The surface this binder covers on the carboxypeptidase regulatory-like domain-containing protein from Gemmatimonas includes a largely nonpolar N-terminal helix, a proline-rich loop and several beta strands. The binder is a 68-residue miniprotein that presents a beta sheet to it. All structures here are model-generated, and every binding effect is predicted from them rather than measured.

Target sequence: MKAAAGLALLMGGCDMANCVAMPCPLPIAVEGVVTNAAGGPLPGLFVDVVAPFTTRVSCDATTGRCVVPGNAGNYTLRFGATGYQTVERSVSVARVRATTDCGCDAATTQQVSLTLVPL

Starting binder: VKLEINIYKNQYGTVLELREDGVAVFYAFNYKGTWLVIYPDENGKWSVVMVSKEEAIKMLKEYIKERQ

This is the structural model for those sequences.
């Protein structure tokens, strides 16, 4: 099973593995609202994280809401939908360090709002 | 294969975690009224989907069933 290694990379919230009692939830790195030019839904809306890791997020096509979990870092995101041009954005997500040894690091969630243009 | 379900709360709400042999392999948690499910796809790559709570629980049950 290779799933464990990839998910562990996404779950880096506990600082020194000495946090015995509390699993750390993955922070939210980016929150986006992505619509067509009329403010309406986009079929098959997704965002691909290209950096700092590789994953695809299937967004809520009805609301245009995309939520990208991840640790702080420098993100390269590609937004797309069926029949629309792909848009790439670079986003810097700052870390909020835990103030205790067993606290969980957080991320300063970045907000992204954009519209996609038909192919 | 040893499957353990952990249920706990974070600042957003309830987190459902599945561990396989001590390592987390599936997450489902609420973020601002939408549930995020993080799981490996058929190729072993991580995917994130935004679903209802009911669908997240269904996905967890189906994932467990496929592995035992």
């Amino acid at each position: 099973m290779k799933a464990a290694a990839g998910l562990a990379l996404l779950m880096g919230g506990c600082d020194m593995a000495n946090c015995v009692a509390m699993p750390c939830p993955l922070p939210i790195a980016v929150e986006g609202v992505v619509t067509n030019a009329a403010g309406g839904p986009l079929p098959g809306l997704f965002v691909d994280v290209v950096a700092p890791f590789t994953t695809r997020v299937s967004c809520d096509a009805t609301t245009g809401r995309c939520v990208v979990p991840g640790n702080a870092g420098n993100y390269t995101l590609r937004f797309g939908a069926t029949g629309y041009q792909t848009v790439e954005r670079s986003v810097s997500v700052a870390r909020v360090r835990a103030t205790t040894d067993c606290g969980c690091d957080a991320a300063t969630t970045q907000q992204v709002s954009l519209t996609l243009v038909p192919l | 294969v040893k499957l353990e379900i952990n249920i706990y709360k974070n600042q957003y709400g309830t987190v459902l975690e599945l561990r396989e042999d001590g390592v987390a392999v599936f997450y489902a948690f609420n973020y601002k009224g939408t549930w995020l499910v993080i799981y490996p796809d058929e190729n072993g790559k991580w995917s994130v989907v935004m679903v209802s709570k009911e669908e997240a629980i269904k996905m967890l049950k189906e994932y467990i069933k496929e592995r035992q």

Mutations are always in the binder, and each trial builds on the best design so far.

The first trial is Asn10Tyr, in the binder's first strand, where the asparagine rests against the target's Pro25. The variant's predicted grip is about as tight as before, so the starting design stays. Tyrosine meets the same proline, while binder Tyr12 loses touch with target Ile28. The larger ring apparently brings no net gain.

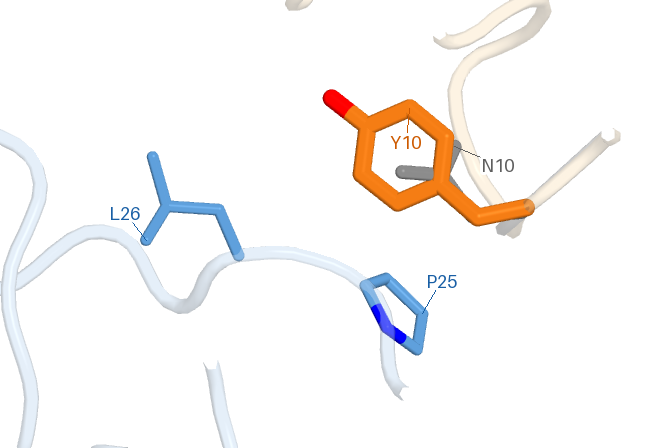
Asn10Tyr beside target Pro25 and Leu26, with the old side chain gray, the new one orange and target residues blue. Dashes in these pictures mark polar contacts in a single prediction; the discussion ignores those that don't recur across predictions.

Tyr27Lys replaces a third-strand ring lying on Leu7 and Met11 of the target's helix. With lysine in place, the binder is predicted to bind much as before, and the mutation is not kept. Lysine finds no lasting partner, and binder Trp46 lets go of target Ala3 and Ala4. That these losses cost so little suggests the helix contacts are secondary.

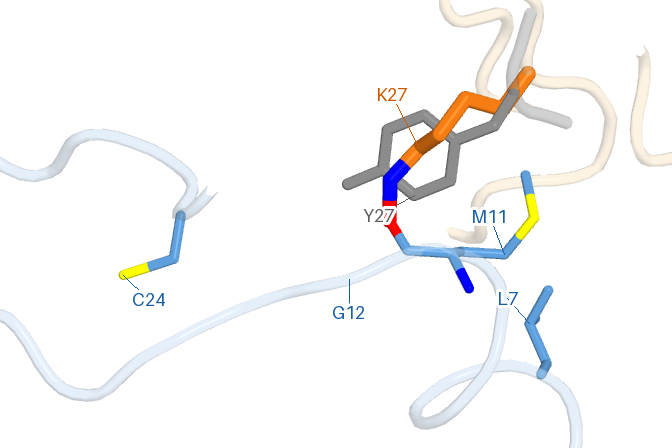
Tyr27Lys with target Leu7, Met11, Gly12 and Cys24.

Trp46Leu+Ser47Arg alters the fifth strand. The tryptophan covers target Ala3, Ala4 and Leu7, and hydrogen-bonds to the Ala3 backbone and, through its own backbone, to Thr55. The serine only grazes target Thr55 and Arg56. I'd call the pair a predicted winner, and both mutations are carried forward. Leucine retains just Leu7 and the Thr55 bond, and arginine makes only glancing contact. The contacts do not explain the gain, and neither mutation can claim it alone.

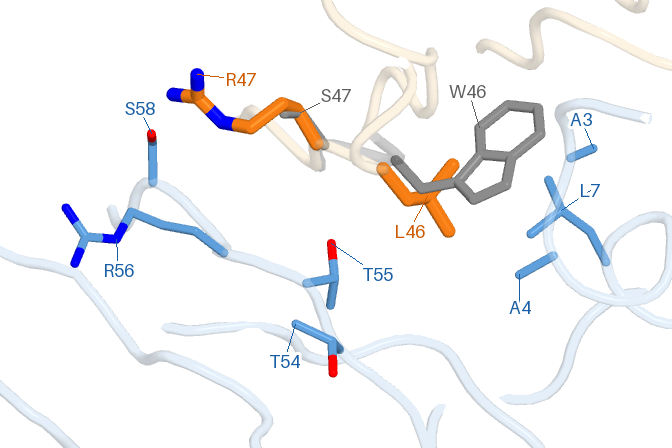
Trp46Leu+Ser47Arg with target Ala3, Ala4, Leu7, Thr55, Arg56 and Ser58.

Next comes Tyr31Arg+Ile38Leu+Lys45Asp+Leu46Lys. Binder Tyr31, in the third strand, nestles against target Ile28, Glu31 and Val67, hydrogen-bonding to Glu31 and, through its backbone, to Arg65. Ile38, in the fourth strand, touches target Leu7 and Pro69, Lys45 skims target residues 54 to 56, and Leu46 sits on target Leu7. Against the best design so far, predicted binding is far weaker, and the variant is dropped. No reliable bound arrangement emerges. Losing the well-connected tyrosine is one plausible cause among several.

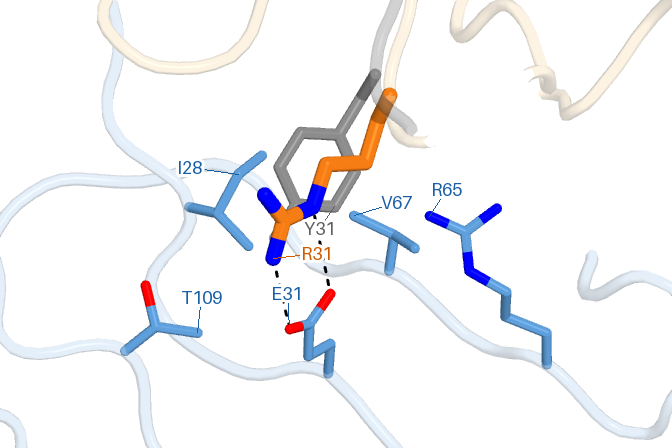
Tyr31Arg with target Ile28, Glu31, Arg65 and Val67.

Ala24Phe+Tyr31Leu+Thr34Gln+Ile38Val revisits Tyr31 and Ile38, along with Ala24, which has no regular target partner, and Thr34, which brushes target Arg65. This mutant should bind far less avidly, according to the model, and is discarded. Its placement on the target is uncertain. Leucine is nonpolar but has no hydroxyl to offer target Glu31, which may matter, though the accompanying changes could also be responsible.

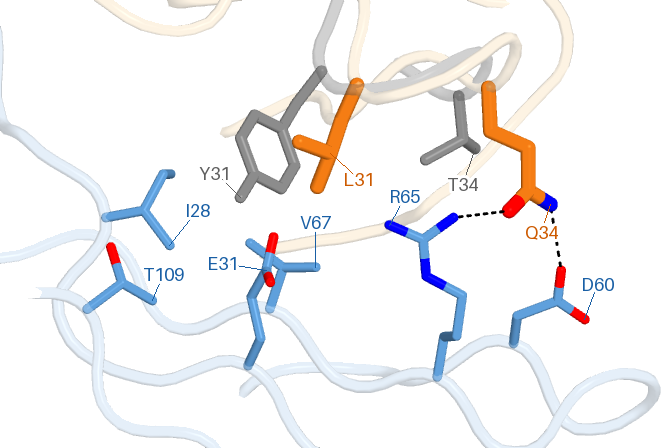
Tyr31Leu+Thr34Gln with target Ile28, Glu31, Asp60, Arg65 and Val67.

Leu46Ser, on its own, replaces the leucine that touches target Leu7 and makes a backbone hydrogen bond to target Thr55. Our model suggests that it enhances recognition, and it joins the best design so far. Serine gives up Leu7 but keeps the backbone bond, adds a side-chain hydrogen bond and close contact with Thr55, and pairs its backbone with that of target Arg56. Binder Arg47 now leans on Arg56, and binder Tyr8 reaches target Pro25. A small polar side chain probably lets the two strands settle together.

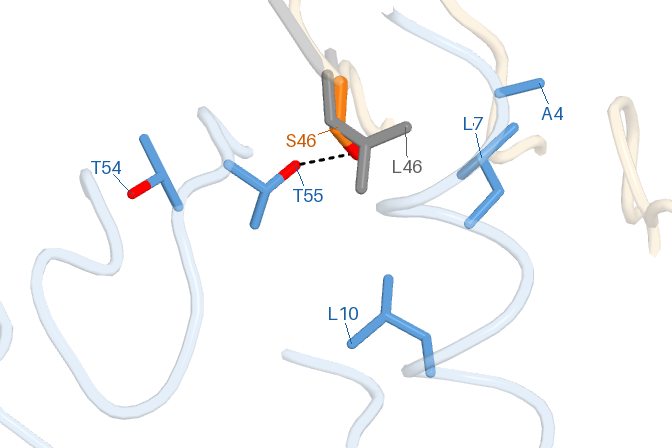
Leu46Ser with target Ala4, Leu7, Leu10, Thr54 and Thr55.

In Val25Tyr+Arg47Lys, the third-strand valine lies at the fringe of target Ala4 and Leu7, while the arginine rests on target Arg56 despite their like charges. The variant's computed grip is far looser, so neither change stays. Tyrosine reaches target Ala3 and binder Tyr27 gains target Pro25, but lysine hardly touches Arg56, and binder Tyr31 loses its backbone bond to target Arg65. These distant effects hint that the binder has shifted.

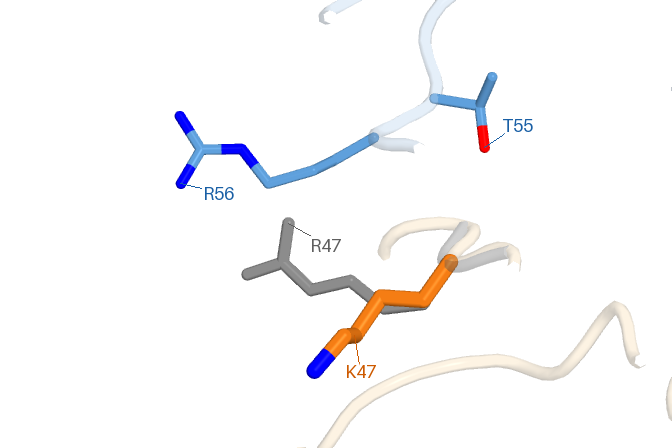
Arg47Lys with target Thr55 and Arg56.

Phe26Thr+Leu36Lys changes a phenylalanine just within reach of target Leu7 and a fourth-strand leucine seated on target Val67 and Pro69. With these substitutions, the binder is expected to bind far more loosely, and they are rejected. The model cannot dock the variant with confidence. Burying a charge on that nonpolar patch is likely costly, although removing the phenylalanine could also unsettle the binder's fold.

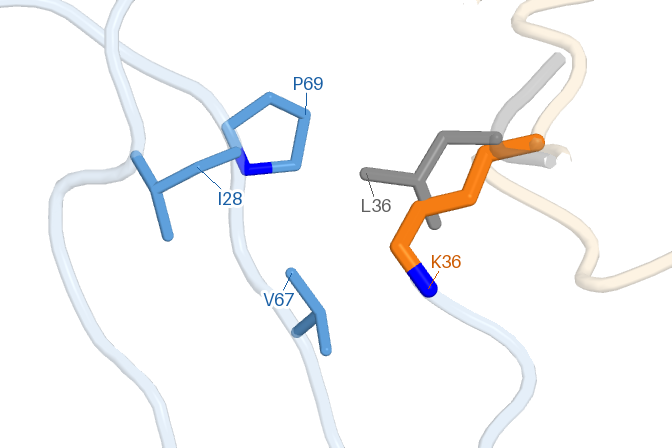
Leu36Lys, laid onto the earlier design's pose, with target Ile28, Val67 and Pro69.

Val23Met+Phe29Leu+Tyr31Met+Val49Ser involves Tyr31 again. Of the other binder residues, Val23 touches target Ala4, Phe29 covers target Ile28 and Pro69, and Val49 grazes target Ser58. I'd call this combination a heavy loser in predicted binding, and it goes no further. No dependable complex is found. Both rings over target Ile28 vanish together, and flexible aliphatic chains may be poor substitutes for their flat faces.

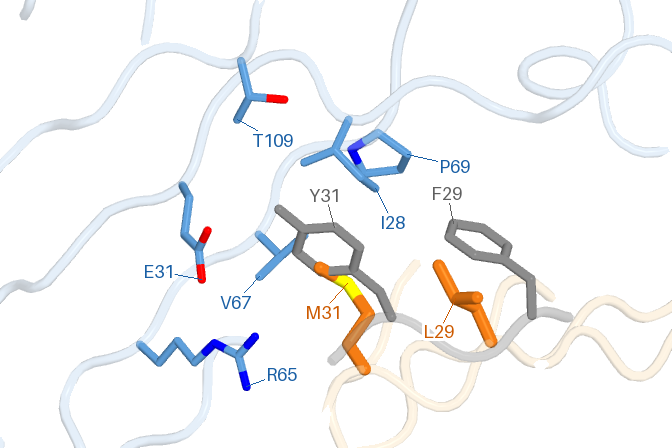
Phe29Leu+Tyr31Met with target Ile28, Glu31, Arg65, Val67 and Pro69.

Phe26Trp+Ile38Glu replaces the phenylalanine near target Leu7 and the isoleucine on target Pro69. Compared with the best design so far, the prediction is weaker binding, so the pair is left behind. Tryptophan still only skims Leu7, and glutamate moves off Pro69 onto Leu7. Binder Tyr12 and Met50 gain contacts, but Ser46 loses its backbone pairing with target Arg56. A carboxylate probably suits these nonpolar surroundings poorly, though it is not tested separately.

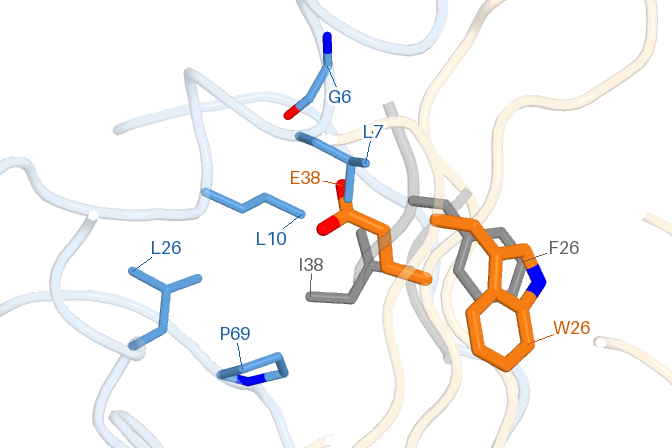
Phe26Trp+Ile38Glu with target Gly6, Leu7, Leu10, Leu26 and Pro69.

Val25Tyr is now tried alone, at the margin of target Ala4 and Leu7. The model says this mutant should bind less avidly, and valine stays. The tyrosine holds no consistent contact, so its bulk may be awkward beside the helix. The drop is smaller than with Val25Tyr+Arg47Lys, suggesting that the lysine contributed to that earlier loss.

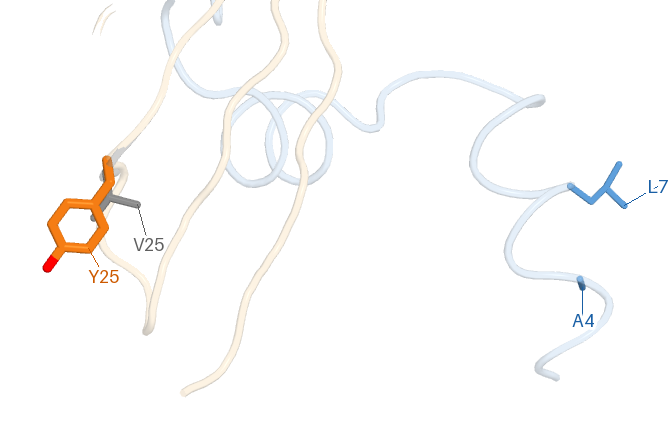
Val25Tyr with target Ala4 and Leu7.

Arg19Tyr+Ala24Trp changes a second-strand arginine that brushes target Pro23 and an alanine now bordering target Ala4 and Leu7. Our model suggests that recognition is essentially unaffected, and the pair is not adopted. Tryptophan settles on target Leu10 and Met11, and tyrosine grazes Met11. At target Pro25, binder Gln11 takes over from Tyr8. Extra contact with the helix seems to buy little.

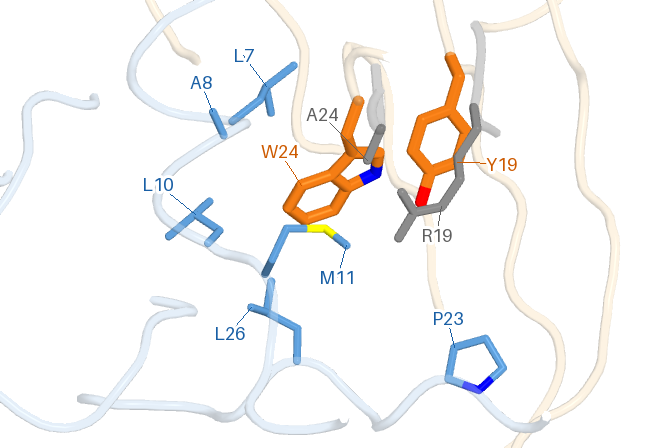
Arg19Tyr+Ala24Trp with target Leu7, Ala8, Leu10, Met11 and Pro23.

Tyr27Arg+Lys32Asp+Ser46Phe+Val49Thr follows. Binder Tyr27 touches target Met11, the loop residue Lys32 forms a salt bridge with target Glu31, Ser46 bonds to target Thr55 and Arg56, and Val49 lies near target Ser58. The variant's modelled grip is far looser, and it is set aside. Arginine finds no stable partner, threonine changes little, and aspartate pairs with target Arg65 instead of Glu31. Phenylalanine keeps only the backbone bond to Thr55, and binder Tyr31 loses its bond to Arg65. The new salt bridge and small gains at binder Tyr12 and Met50 apparently cannot offset these losses.

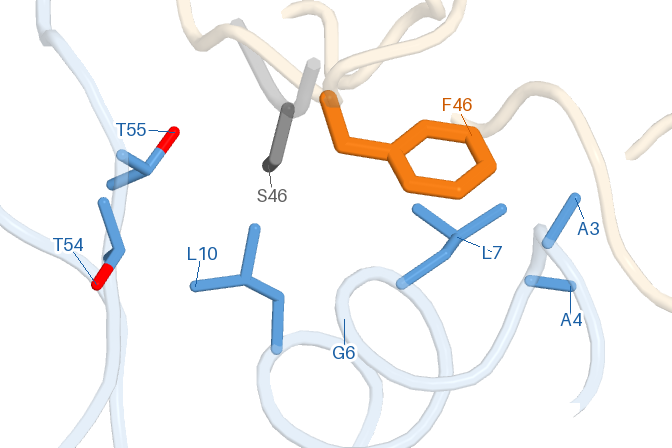
Ser46Phe with target Ala3, Ala4, Leu7, Leu10, Thr54 and Thr55.

Tyr31Asp+Ser46Ala removes the ring on target Ile28, Glu31 and Val67, and the hydroxyl beside target Thr55. With both changes made, the binder is predicted to bind far more loosely, and neither is retained. The model settles on no trustworthy binding mode. Aspartate would leave nonpolar surface uncovered and could repel target Glu31, while alanine cannot make serine's side-chain hydrogen bond.

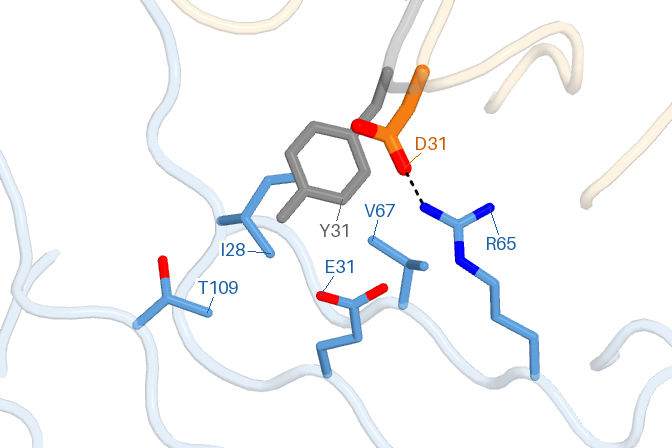
Tyr31Asp with target Ile28, Glu31, Arg65 and Val67.

Tyr8Gln+Asn10Ala+Thr34Ile+Leu36Val spans the first and fourth strands. Tyr8 lies over target Met22, Pro23 and Pro25, Asn10 touches Pro25, Thr34 hydrogen-bonds to target Arg65, and Leu36 covers target Val67 and Pro69. I'd call this set a big winner in predicted binding, and all four mutations are carried forward. Glutamine keeps Pro25 and hydrogen-bonds to the backbone of target Cys24 and Leu26, while alanine barely meets the loop. Binder Tyr12 and Phe29 also engage Leu26. Isoleucine rests against target Asp60 and Arg65, and valine keeps Val67. Binder Ser46 and Arg47 release target Arg56, ending a like-charge encounter. A closer fit to the loop is a likely explanation, but no single mutation can be credited.

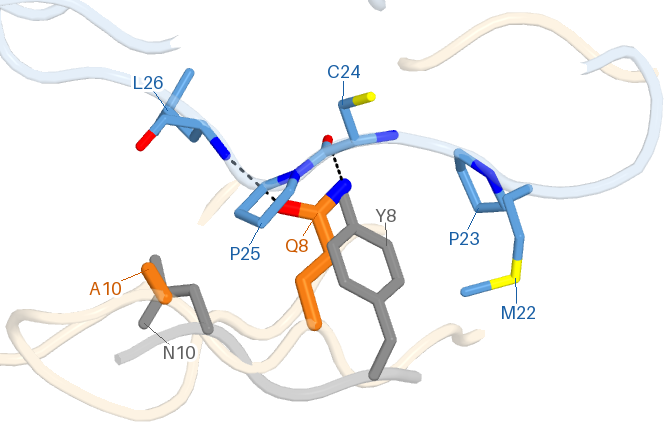
Tyr8Gln+Asn10Ala with target Met22, Pro23, Cys24, Pro25 and Leu26.

Val25Leu lengthens a side chain that now sits on target Ala4. Against the best design so far, predicted binding is about equivalent, and valine remains. Leucine makes no persistent contact, and Arg67 in the binder's helix leaves target Met1. Both contacts look dispensable, and leucine seems easier to accommodate here than tyrosine was.

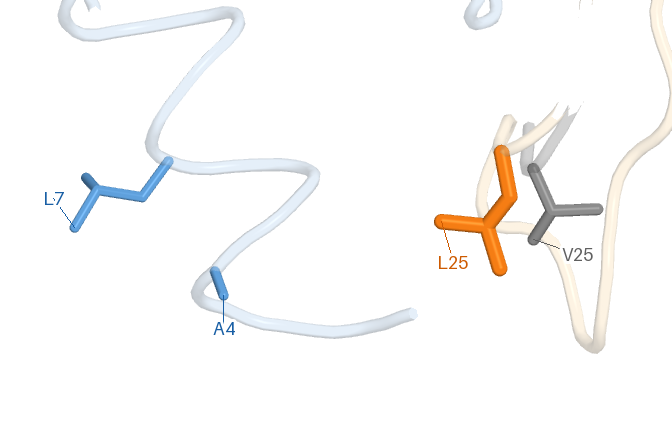
Val25Leu with target Ala4 and Leu7.

Tyr12Val+Tyr31Ala+Lys32Gln+Arg67Lys comes next. The binder's loop residue Tyr12 covers target Leu26 and Ile28 and hydrogen-bonds to the Leu26 backbone. Tyr31 and Lys32 both engage target Glu31 and Arg65, and Arg67 touches target Met1. The mutant is expected to bind far less avidly and is abandoned. Its position on the target cannot be reliably modelled. Stripping both tyrosines and the salt bridge probably removes too much of the interface at once.

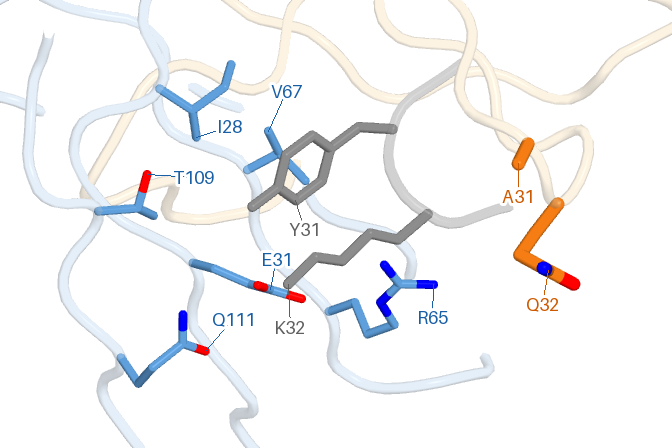
Tyr31Ala+Lys32Gln, laid onto the earlier design's pose, with target Ile28, Glu31, Arg65 and Val67.

Val48Lys+Met50Phe alters the fifth strand where its backbone pairs with target Arg56 and Ser58. The valine sits on target Val57 and Pro69, and the methionine fits among target Cys59, Asp60, Cys66 and Val67. Our model suggests that the pair severely hinders recognition, so it is not kept. No convincing complex results. A buried charge, a rigid ring in place of pliable methionine, or both could pry the paired strands apart.

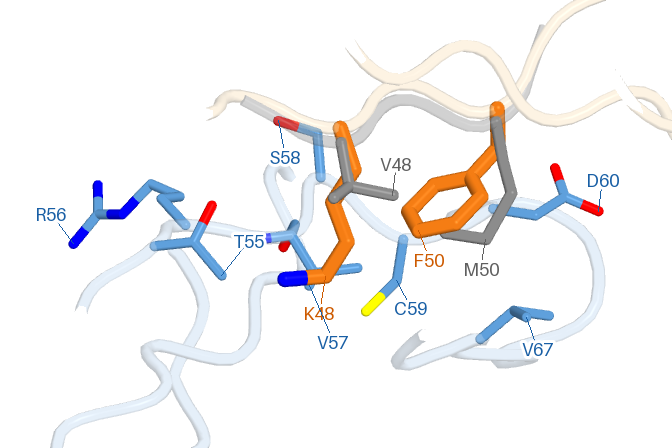
Val48Lys+Met50Phe, laid onto the earlier design's pose, with target Arg56, Val57, Ser58, Cys59, Asp60 and Val67.

The best design overall is therefore Tyr8Gln+Asn10Ala+Thr34Ile+Leu36Val+Trp46Ser+Ser47Arg. It is predicted to bind far better than the starting design, with a confidently modelled interface.

Final binder: VKLEINIQKAQYGTVLELREDGVAVFYAFNYKGIWVVIYPDENGKSRVVMVSKEEAIKMLKEYIKERQ

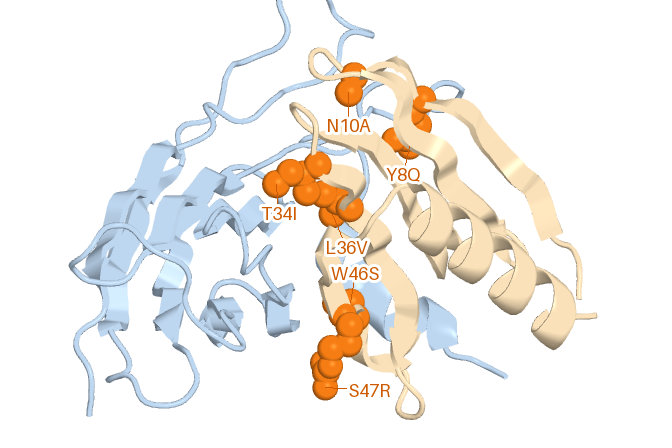
The whole final complex, with the target pale blue, the binder pale orange and side chains that differ from the start as orange spheres.

The predictions favor a binder whose fifth strand pairs with the target's strand from Thr55 to Ser58, with small, polar serine at binder position 46 and nonpolar Val48 and Met50 alongside. They favor aromatic Phe29 and Tyr31 over target Ile28, with Tyr31 and a positive Lys32 meeting target Glu31. Every variant that replaces Tyr31 fares far worse, although each carries other mutations too. At the target's proline-rich loop, the preferred design offers backbone hydrogen-bond partners, Gln8 and Tyr12, with little Ala10 between them. Branched nonpolar residues at binder positions 34, 36 and 38 complete the contact surface.

The predictions argue against charges at binder positions 36, 38 and 48, which face the nonpolar patch around target Pro69, though that evidence also comes from combined mutations. They disfavor tyrosine at binder position 25, and offer little reward for adding bulk against the target's N-terminal helix.